# Minibinder substitutions at the TusC interface

The target was the sulfurtransferase complex subunit TusC from Gammaproteobacteria.

Target sequence: MKSVLYLIRRPPNTLADETTDLMLVSGVFEQPTSVLFLDDGVYQLVGLENRQSSIKALPTYGISELHVAVESLDKRGLAPDAIDVDVHLTSPEGVRKLIATHDIVLND

Starting binder: GLEEMIEELIKEMADKNPEIRRRPKQIKKLLKFLYEQYKSNPEYKDLSEEELAELIIEKFIKFFKRFNQ

Folding the sequences together gives this model.
Amino acid sequence: MKSVLYLIRRPPNTLADETTDLMLVSGVFEQPTSVLFLDDGVYQLVGLENRQSSIKALPTYGISELHVAVESLDKRGLAPDAIDVDVHLTSPEGVRKLIATHDIVLND
Amino acid sequence: GLEEMIEELIKEMADKNPEIRRRPKQIKKLLKFLYEQYKSNPEYKDLSEEELAELIIEKFIKFFKRFNQ
């Protein structure tokens, strides 16, 4: 079964909700799935108590490989302790490796 | 209600889809979760329970078909 990496680059929006729903389905059917939040996508990981988001449910539905690009946090002045979801802090080298090692890369 | 609509969907799809046949409980759990998420969303507050359940089911079918390509 092919591995999938979701690249999440956009801040919270209606299309982001659709992408999260797709991730949940991917997890239910046991597709190997990783998620990388980068660029403005890092904003999807903060302030979750103020939004309707299913991101916190991702591990429950089998998607535990959650990553955030540390460079993207730094550029935006976001501290790791502001993140409401358990994620791996991922270096620029780690980002490149994630992209290179998955069979399918979905850019959202 | 929602429960019956989900069970009917799974029964209809399981005959030709082994992946669904193997995971009825997990799919039911996911669809109930998504229903509650959408129900609490103000954008969808004017939908009846039946209309909302139909939306969730339609969305699941679309995603499953994309996943299975």

All structures and binding outcomes below were predicted by computation, and none was measured.

## Helix 3 and its neighbours

Trial 1 combined I27->N, L34->D, Q37->A and S40->F in the binder and scored far below the starting design. The variant could not be placed reliably, leaving only the old contacts to interpret. I27 had rested against target F29, and Q37 had hydrogen-bonded to target S54 and the S53 backbone, which an alanine side chain cannot do. Aspartate at 34 may also have been repelled by target D21.

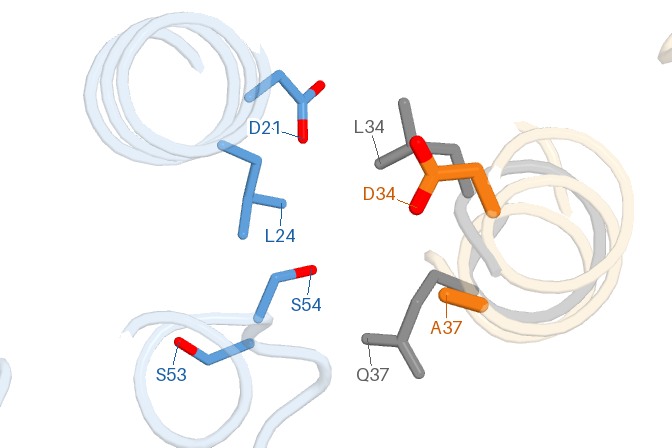
L34->D and Q37->A overlaid on the earlier pose near target D21, L24, S53 and S54, with old side chains gray, new ones orange and target residues blue. The close-ups each come from a single predicted structure, whose polar contacts are dashed; the text counts only contacts that most of the models share.

Trial 2, L30->E with F67->Y, was predicted to weaken binding greatly. No dependable binding mode emerged. L30 had sat among target L24, V25, V28 and Y61, a hydrophobic patch where burying a carboxylate would probably be costly. F67 had met target F29 and Q31, so its replacement may have contributed.

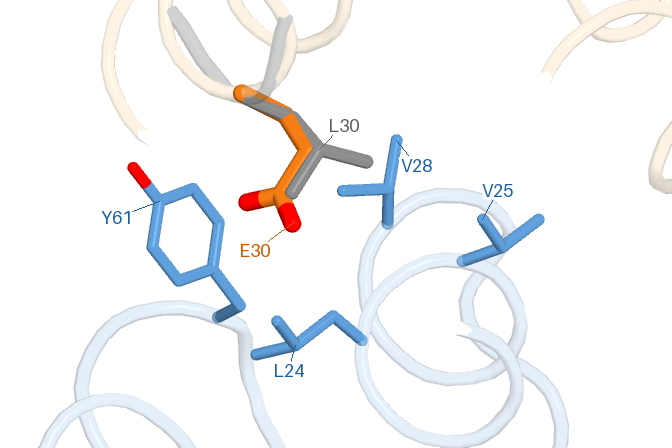
L30->E overlaid on the earlier pose among target L24, V25, V28 and Y61.

Trial 3 introduced L30->K, K59->R, F60->L and F63->L and scored far below the start. Its placement was again uncertain. The patch around binder position 30 seemed to suit neither charge, although the binder also gave up the rings that had met target F29 (F60) and target D21, L22 and V25 (F63).

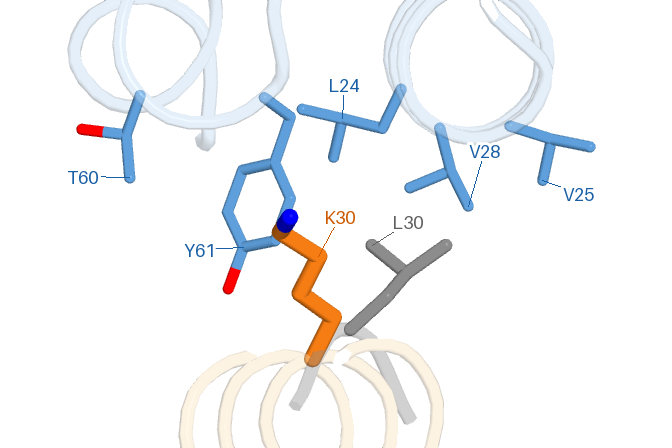
L30->K overlaid on the earlier pose near target L24, V25, V28 and Y61.

In trial 4, K29->I, L34->V, F63->Y and F67->M sharply weakened predicted binding. K29 had lain against target Y61, and both phenylalanines had been part of the interface. With no trustworthy model of the new complex, the loss could not be traced to a particular contact.

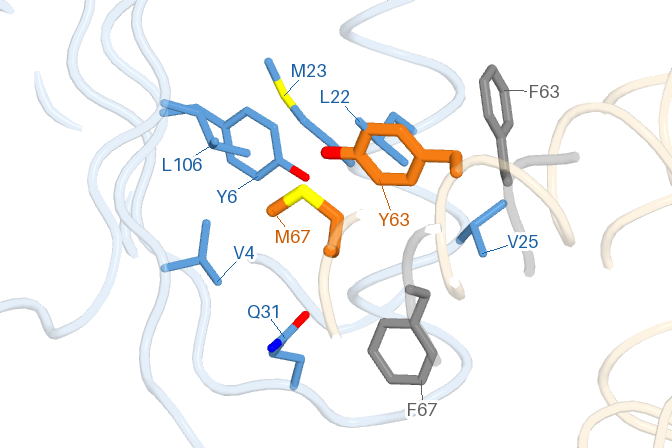
F67->M and F63->Y overlaid on the earlier pose near target L22, V25, Q31 and L106.

Trial 5 paired E19->Y with F64->W and scored far below the start, which remained the best design so far. Both positions touched target F29 before and after, and binder R23 gained packing against target E30. These contacts did not explain the drop.

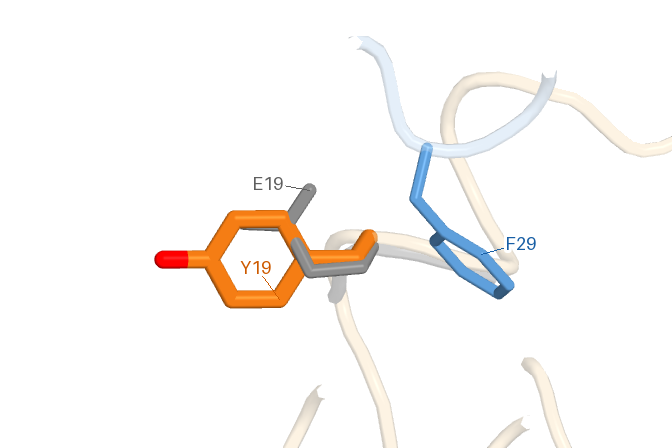
E19->Y beside target F29.

## Along the target helix from E18 to F29

Trial 6, Q37->K with K59->L, was predicted to strengthen binding greatly and became the best design so far. K37 kept the hydrogen bond to target S54 and exchanged the one to the S53 backbone for a salt bridge with target D21. Position 59 gave up its salt bridge to target E18, and the leucine settled against target D21, L22 and V25.

Nearby, binder F63 moved from target D21 and L22 toward S26 and F29, binder R66 reached target L106, and binder F67 left target F29. A well-placed charge and fuller hydrophobic coverage could both have helped, but neither substitution was tested alone. Both were carried forward.

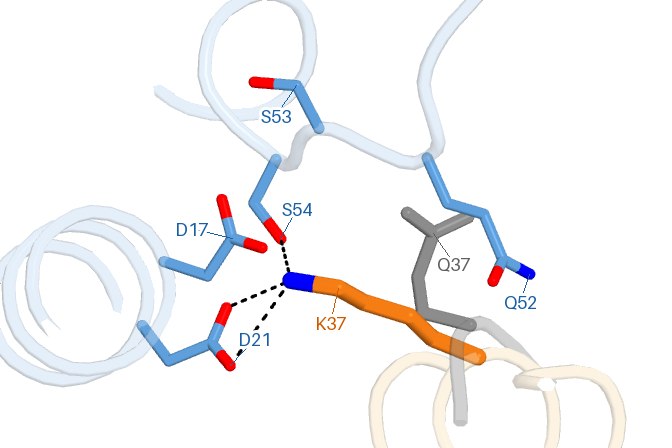
Q37->K with target D21, Q52, S53 and S54.

Trial 7 made I27->V, F60->I, F63->A and R66->L and scored far below the trial 6 design. A63 retained target V25 but lost S26 and F29, V27 lost target V28, and L66 lost target L106. I60 kept the same partners, while binder L59 lost target D21 and L22. The smaller side chains probably left the surface underfilled.

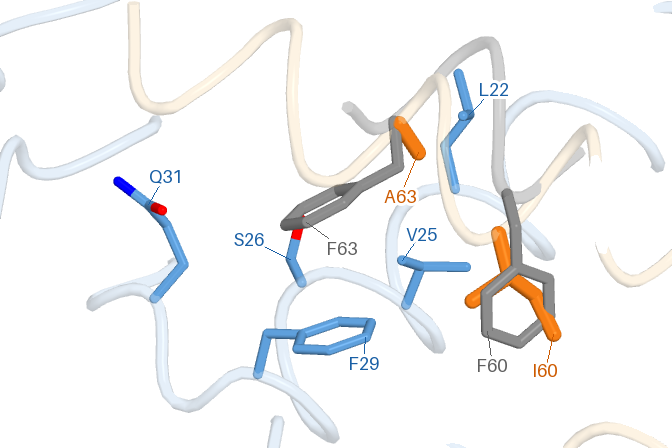
F63->A and F60->I near target L22, V25, S26 and F29.

Trial 8, Q26->K with F63->Y, was predicted to weaken binding. K26 gained a salt bridge to target E30. Y63 left target S26 and F29 for D21 and L22 and hydrogen-bonded to the target E18 backbone, while binder R66 switched from target L106 to L22. The new polar contacts apparently did not repay the rearranged packing.

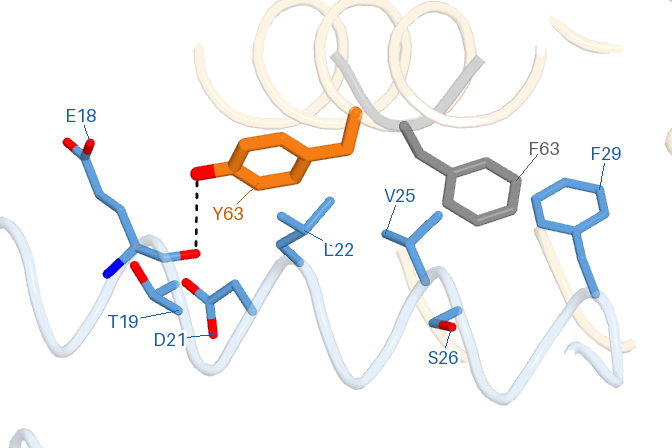
F63->Y with target E18, D21, L22, V25, S26 and F29.

With L59->D and Q69->R, trial 9 scored far below the best design so far. Neither new residue held a stable target contact, so the leucine's packing and Q69's hydrogen bond to target Q31 were gone. Binder F63 also slid back toward target D21 and L22. Aspartate was plausibly a poor match for a site both hydrophobic and acidic.

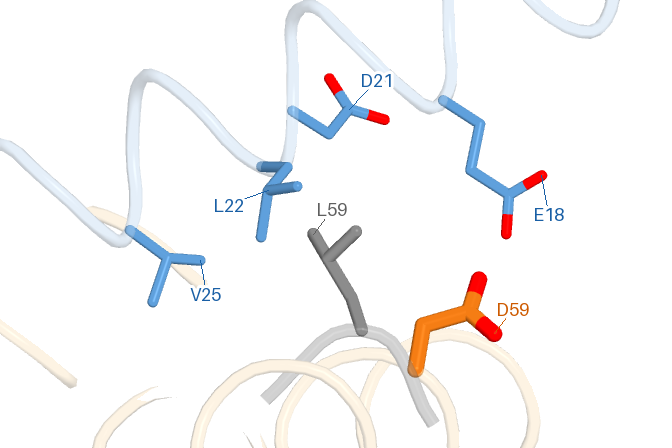
L59->D near target E18, D21, L22 and V25.

Trial 10 combined I27->P with L59->K, and predicted binding weakened greatly. K59 recovered the salt bridge to target E18 at the cost of the leucine's packing. P27 lost target F29, and binder R23 lost its hydrogen bond to the target V28 backbone. Proline may have distorted helix 3, so this was not a clean test of position 59.

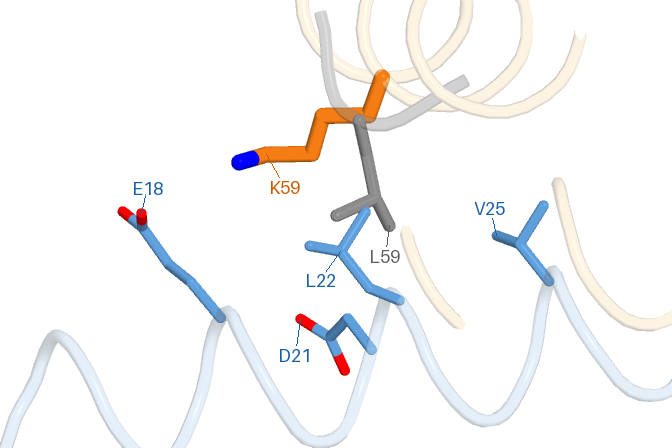
L59->K near target E18, D21, L22 and V25.

## Helix 4 and the target strands

Trial 11, F60->Y with F67->S, scored far below the best design so far. Y60 still met target V25 and F29. F67 had covered target Q31 and the strand residues V4, I104 and L106, whereas serine only grazed Q31. Uncovering that nonpolar patch was a likely cost.

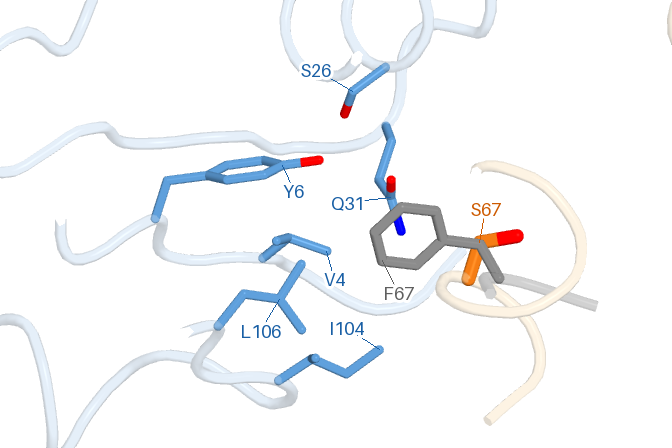
F67->S with target V4, Q31, I104 and L106.

In trial 12, F60->P and F67->Y were predicted to weaken binding severely. P60 lost target F29 and scarcely reached V25, and Y67 retained only target Q31. New contacts from binder R22 to the target F29 backbone and from binder F33 to target Y61 did not compensate. Proline probably disrupted helix 4, and the tyrosine hydroxyl may have fitted the strand patch poorly.

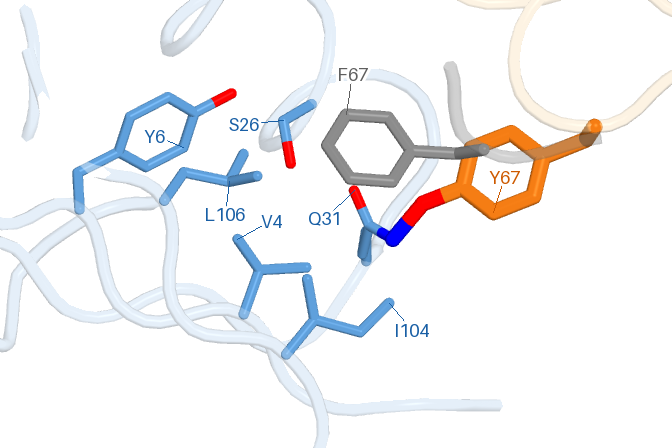
F67->Y with target V4, Q31, I104 and L106.

Trial 13 introduced M13->L, N17->Q, R22->K and R66->M and scored above the trial 6 design, replacing it as the best design so far. M66 kept the contact with target L106 and added target L22, as might suit a flexible nonpolar chain between two leucines. Binder positions 13, 17 and 22 had no lasting target contact before or after. M66 thus offered the most visible explanation, though the others could have acted through the binder's fold. All four were carried forward.

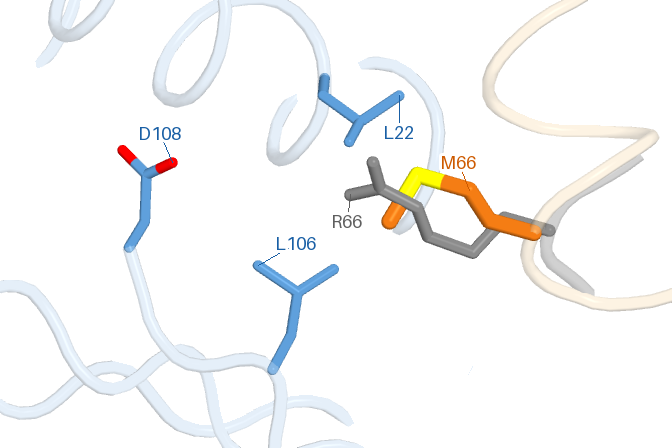
R66->M near target L22, L106 and D108.

## The shared face of helices 3 and 4

Trial 14, with Q26->E, L30->N, L59->V and F60->M, scored far below the trial 13 design. The binder shifted on the target. N30 lost target L24 and Y61 and, like E26, came against target F29. V59 only brushed target L22 and V25, and M60 lost target V25. Reducing several hydrophobic anchors at once probably let the binder slip.

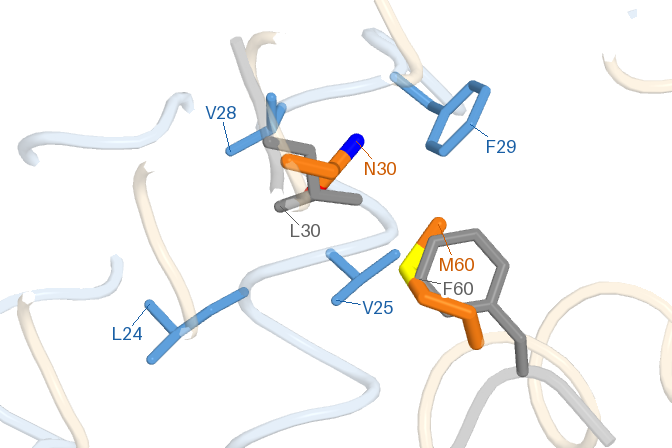
L30->N and F60->M near target L24, V25, V28 and F29, with the old binder overlaid on the new pose.

Trial 15 paired I20->F with L34->Y and greatly weakened predicted binding. I20 had contacted target F29, and L34 target D21. The larger rings may have crowded the interface or the binder's core, but the new complex was too uncertain to show this.

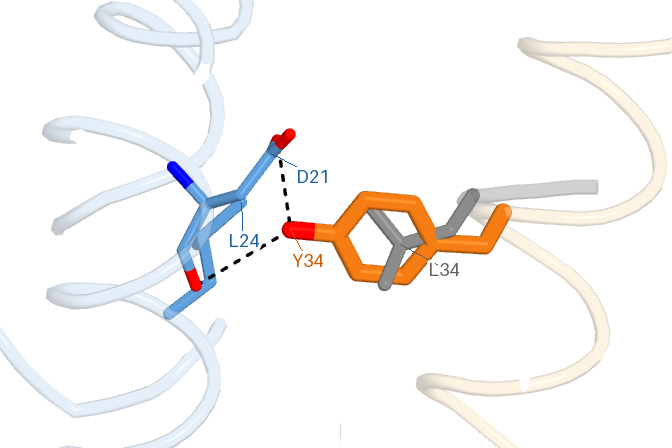
L34->Y near target D21 and L24.

Trial 16 made K37->E, S40->K, Y44->E and L59->V and scored below the best design so far. E37 lost the salt bridge to target D21 and the hydrogen bond to S54, making a backbone hydrogen bond with target Q52 instead. K40 leaned on that glutamine without the serine's hydrogen bonds, and V59 lost target L22 and V25. Position 44 stayed peripheral. Charge reversal and shorter hydrophobic reach were both plausible costs.

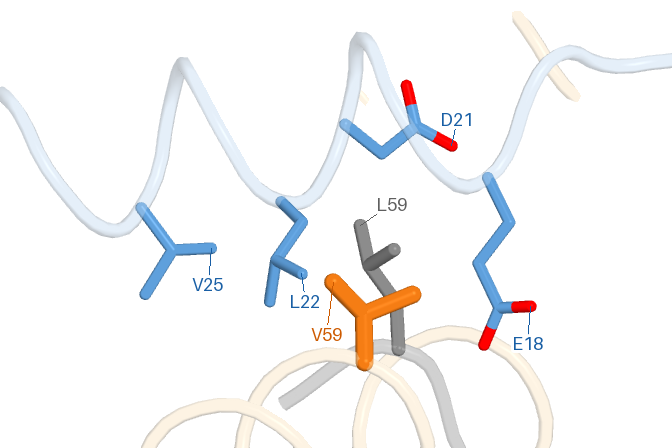
L59->V near target E18, D21, L22 and V25.

In trial 17, E19->L, F33->M, L34->F and F63->E were predicted to weaken binding greatly. L19 engaged target F29 more fully, and F34 added target L24 and V25. However, M33 made only glancing contacts where phenylalanine had covered target L24, S54 and A57, and E63 lost target L22 and F29. Losing those rings and placing a charge against target V25 probably outweighed the gains.

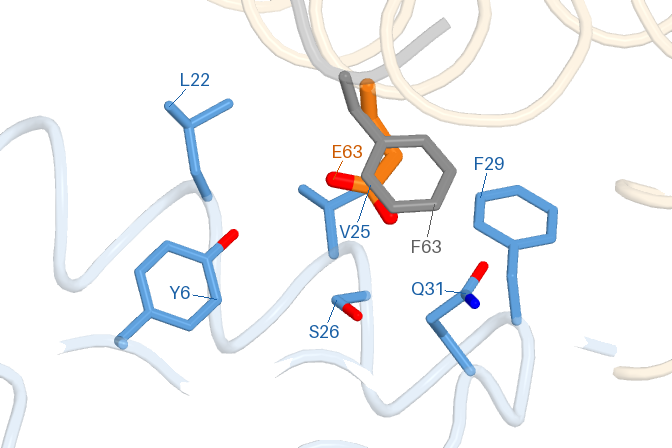
F63->E with target L22, V25, S26 and F29.

## The whole interface

The best design overall came from trial 13 and scored far above the start, with a confidently predicted interface. It carried M13->L, N17->Q, R22->K, Q37->K, K59->L and R66->M.

Final binder: GLEEMIEELIKELADKQPEIRKRPKQIKKLLKFLYEKYKSNPEYKDLSEEELAELIIELFIKFFKMFNQ

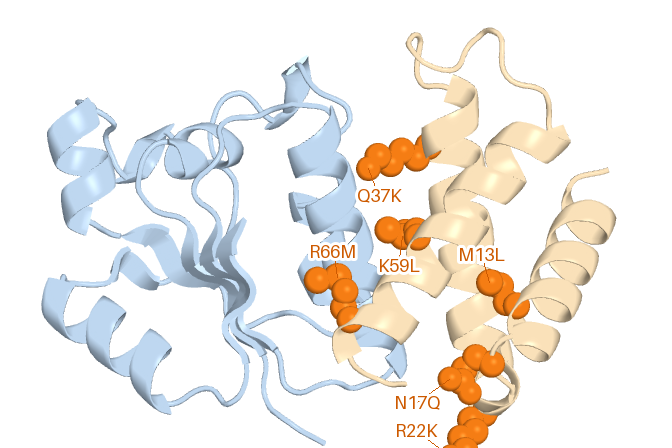
The final complex, with the target pale blue, the binder pale orange and side chains that differ from the start as orange spheres.

Every trial changed several residues, so individual preferences remained inferences. The predictions favored broad hydrophobic coverage of target L22, L24, V25, V28 and F29, using aliphatic side chains at binder positions 20, 27, 30 and 59 and phenylalanines at 33, 60, 63 and 64. Binder M66 and F67 extended that coverage onto the target strands. Around it, the favored design paired binder R23 with target E30, binder K37 and Y38 with target D21, binder S40 with target Q52, and binder K62 with target E18.

The predictions disfavored charged or polar residues at binder position 30, charges at 59 and 63, smaller side chains at the main hydrophobic contacts, and proline in the contacting helices. Extra bulk was no dependable remedy, since every variant replacing an interface phenylalanine with tyrosine or tryptophan scored lower. Overall, they favored closely fitted nonpolar side chains, with salt bridges and hydrogen bonds placed where they cost no packing.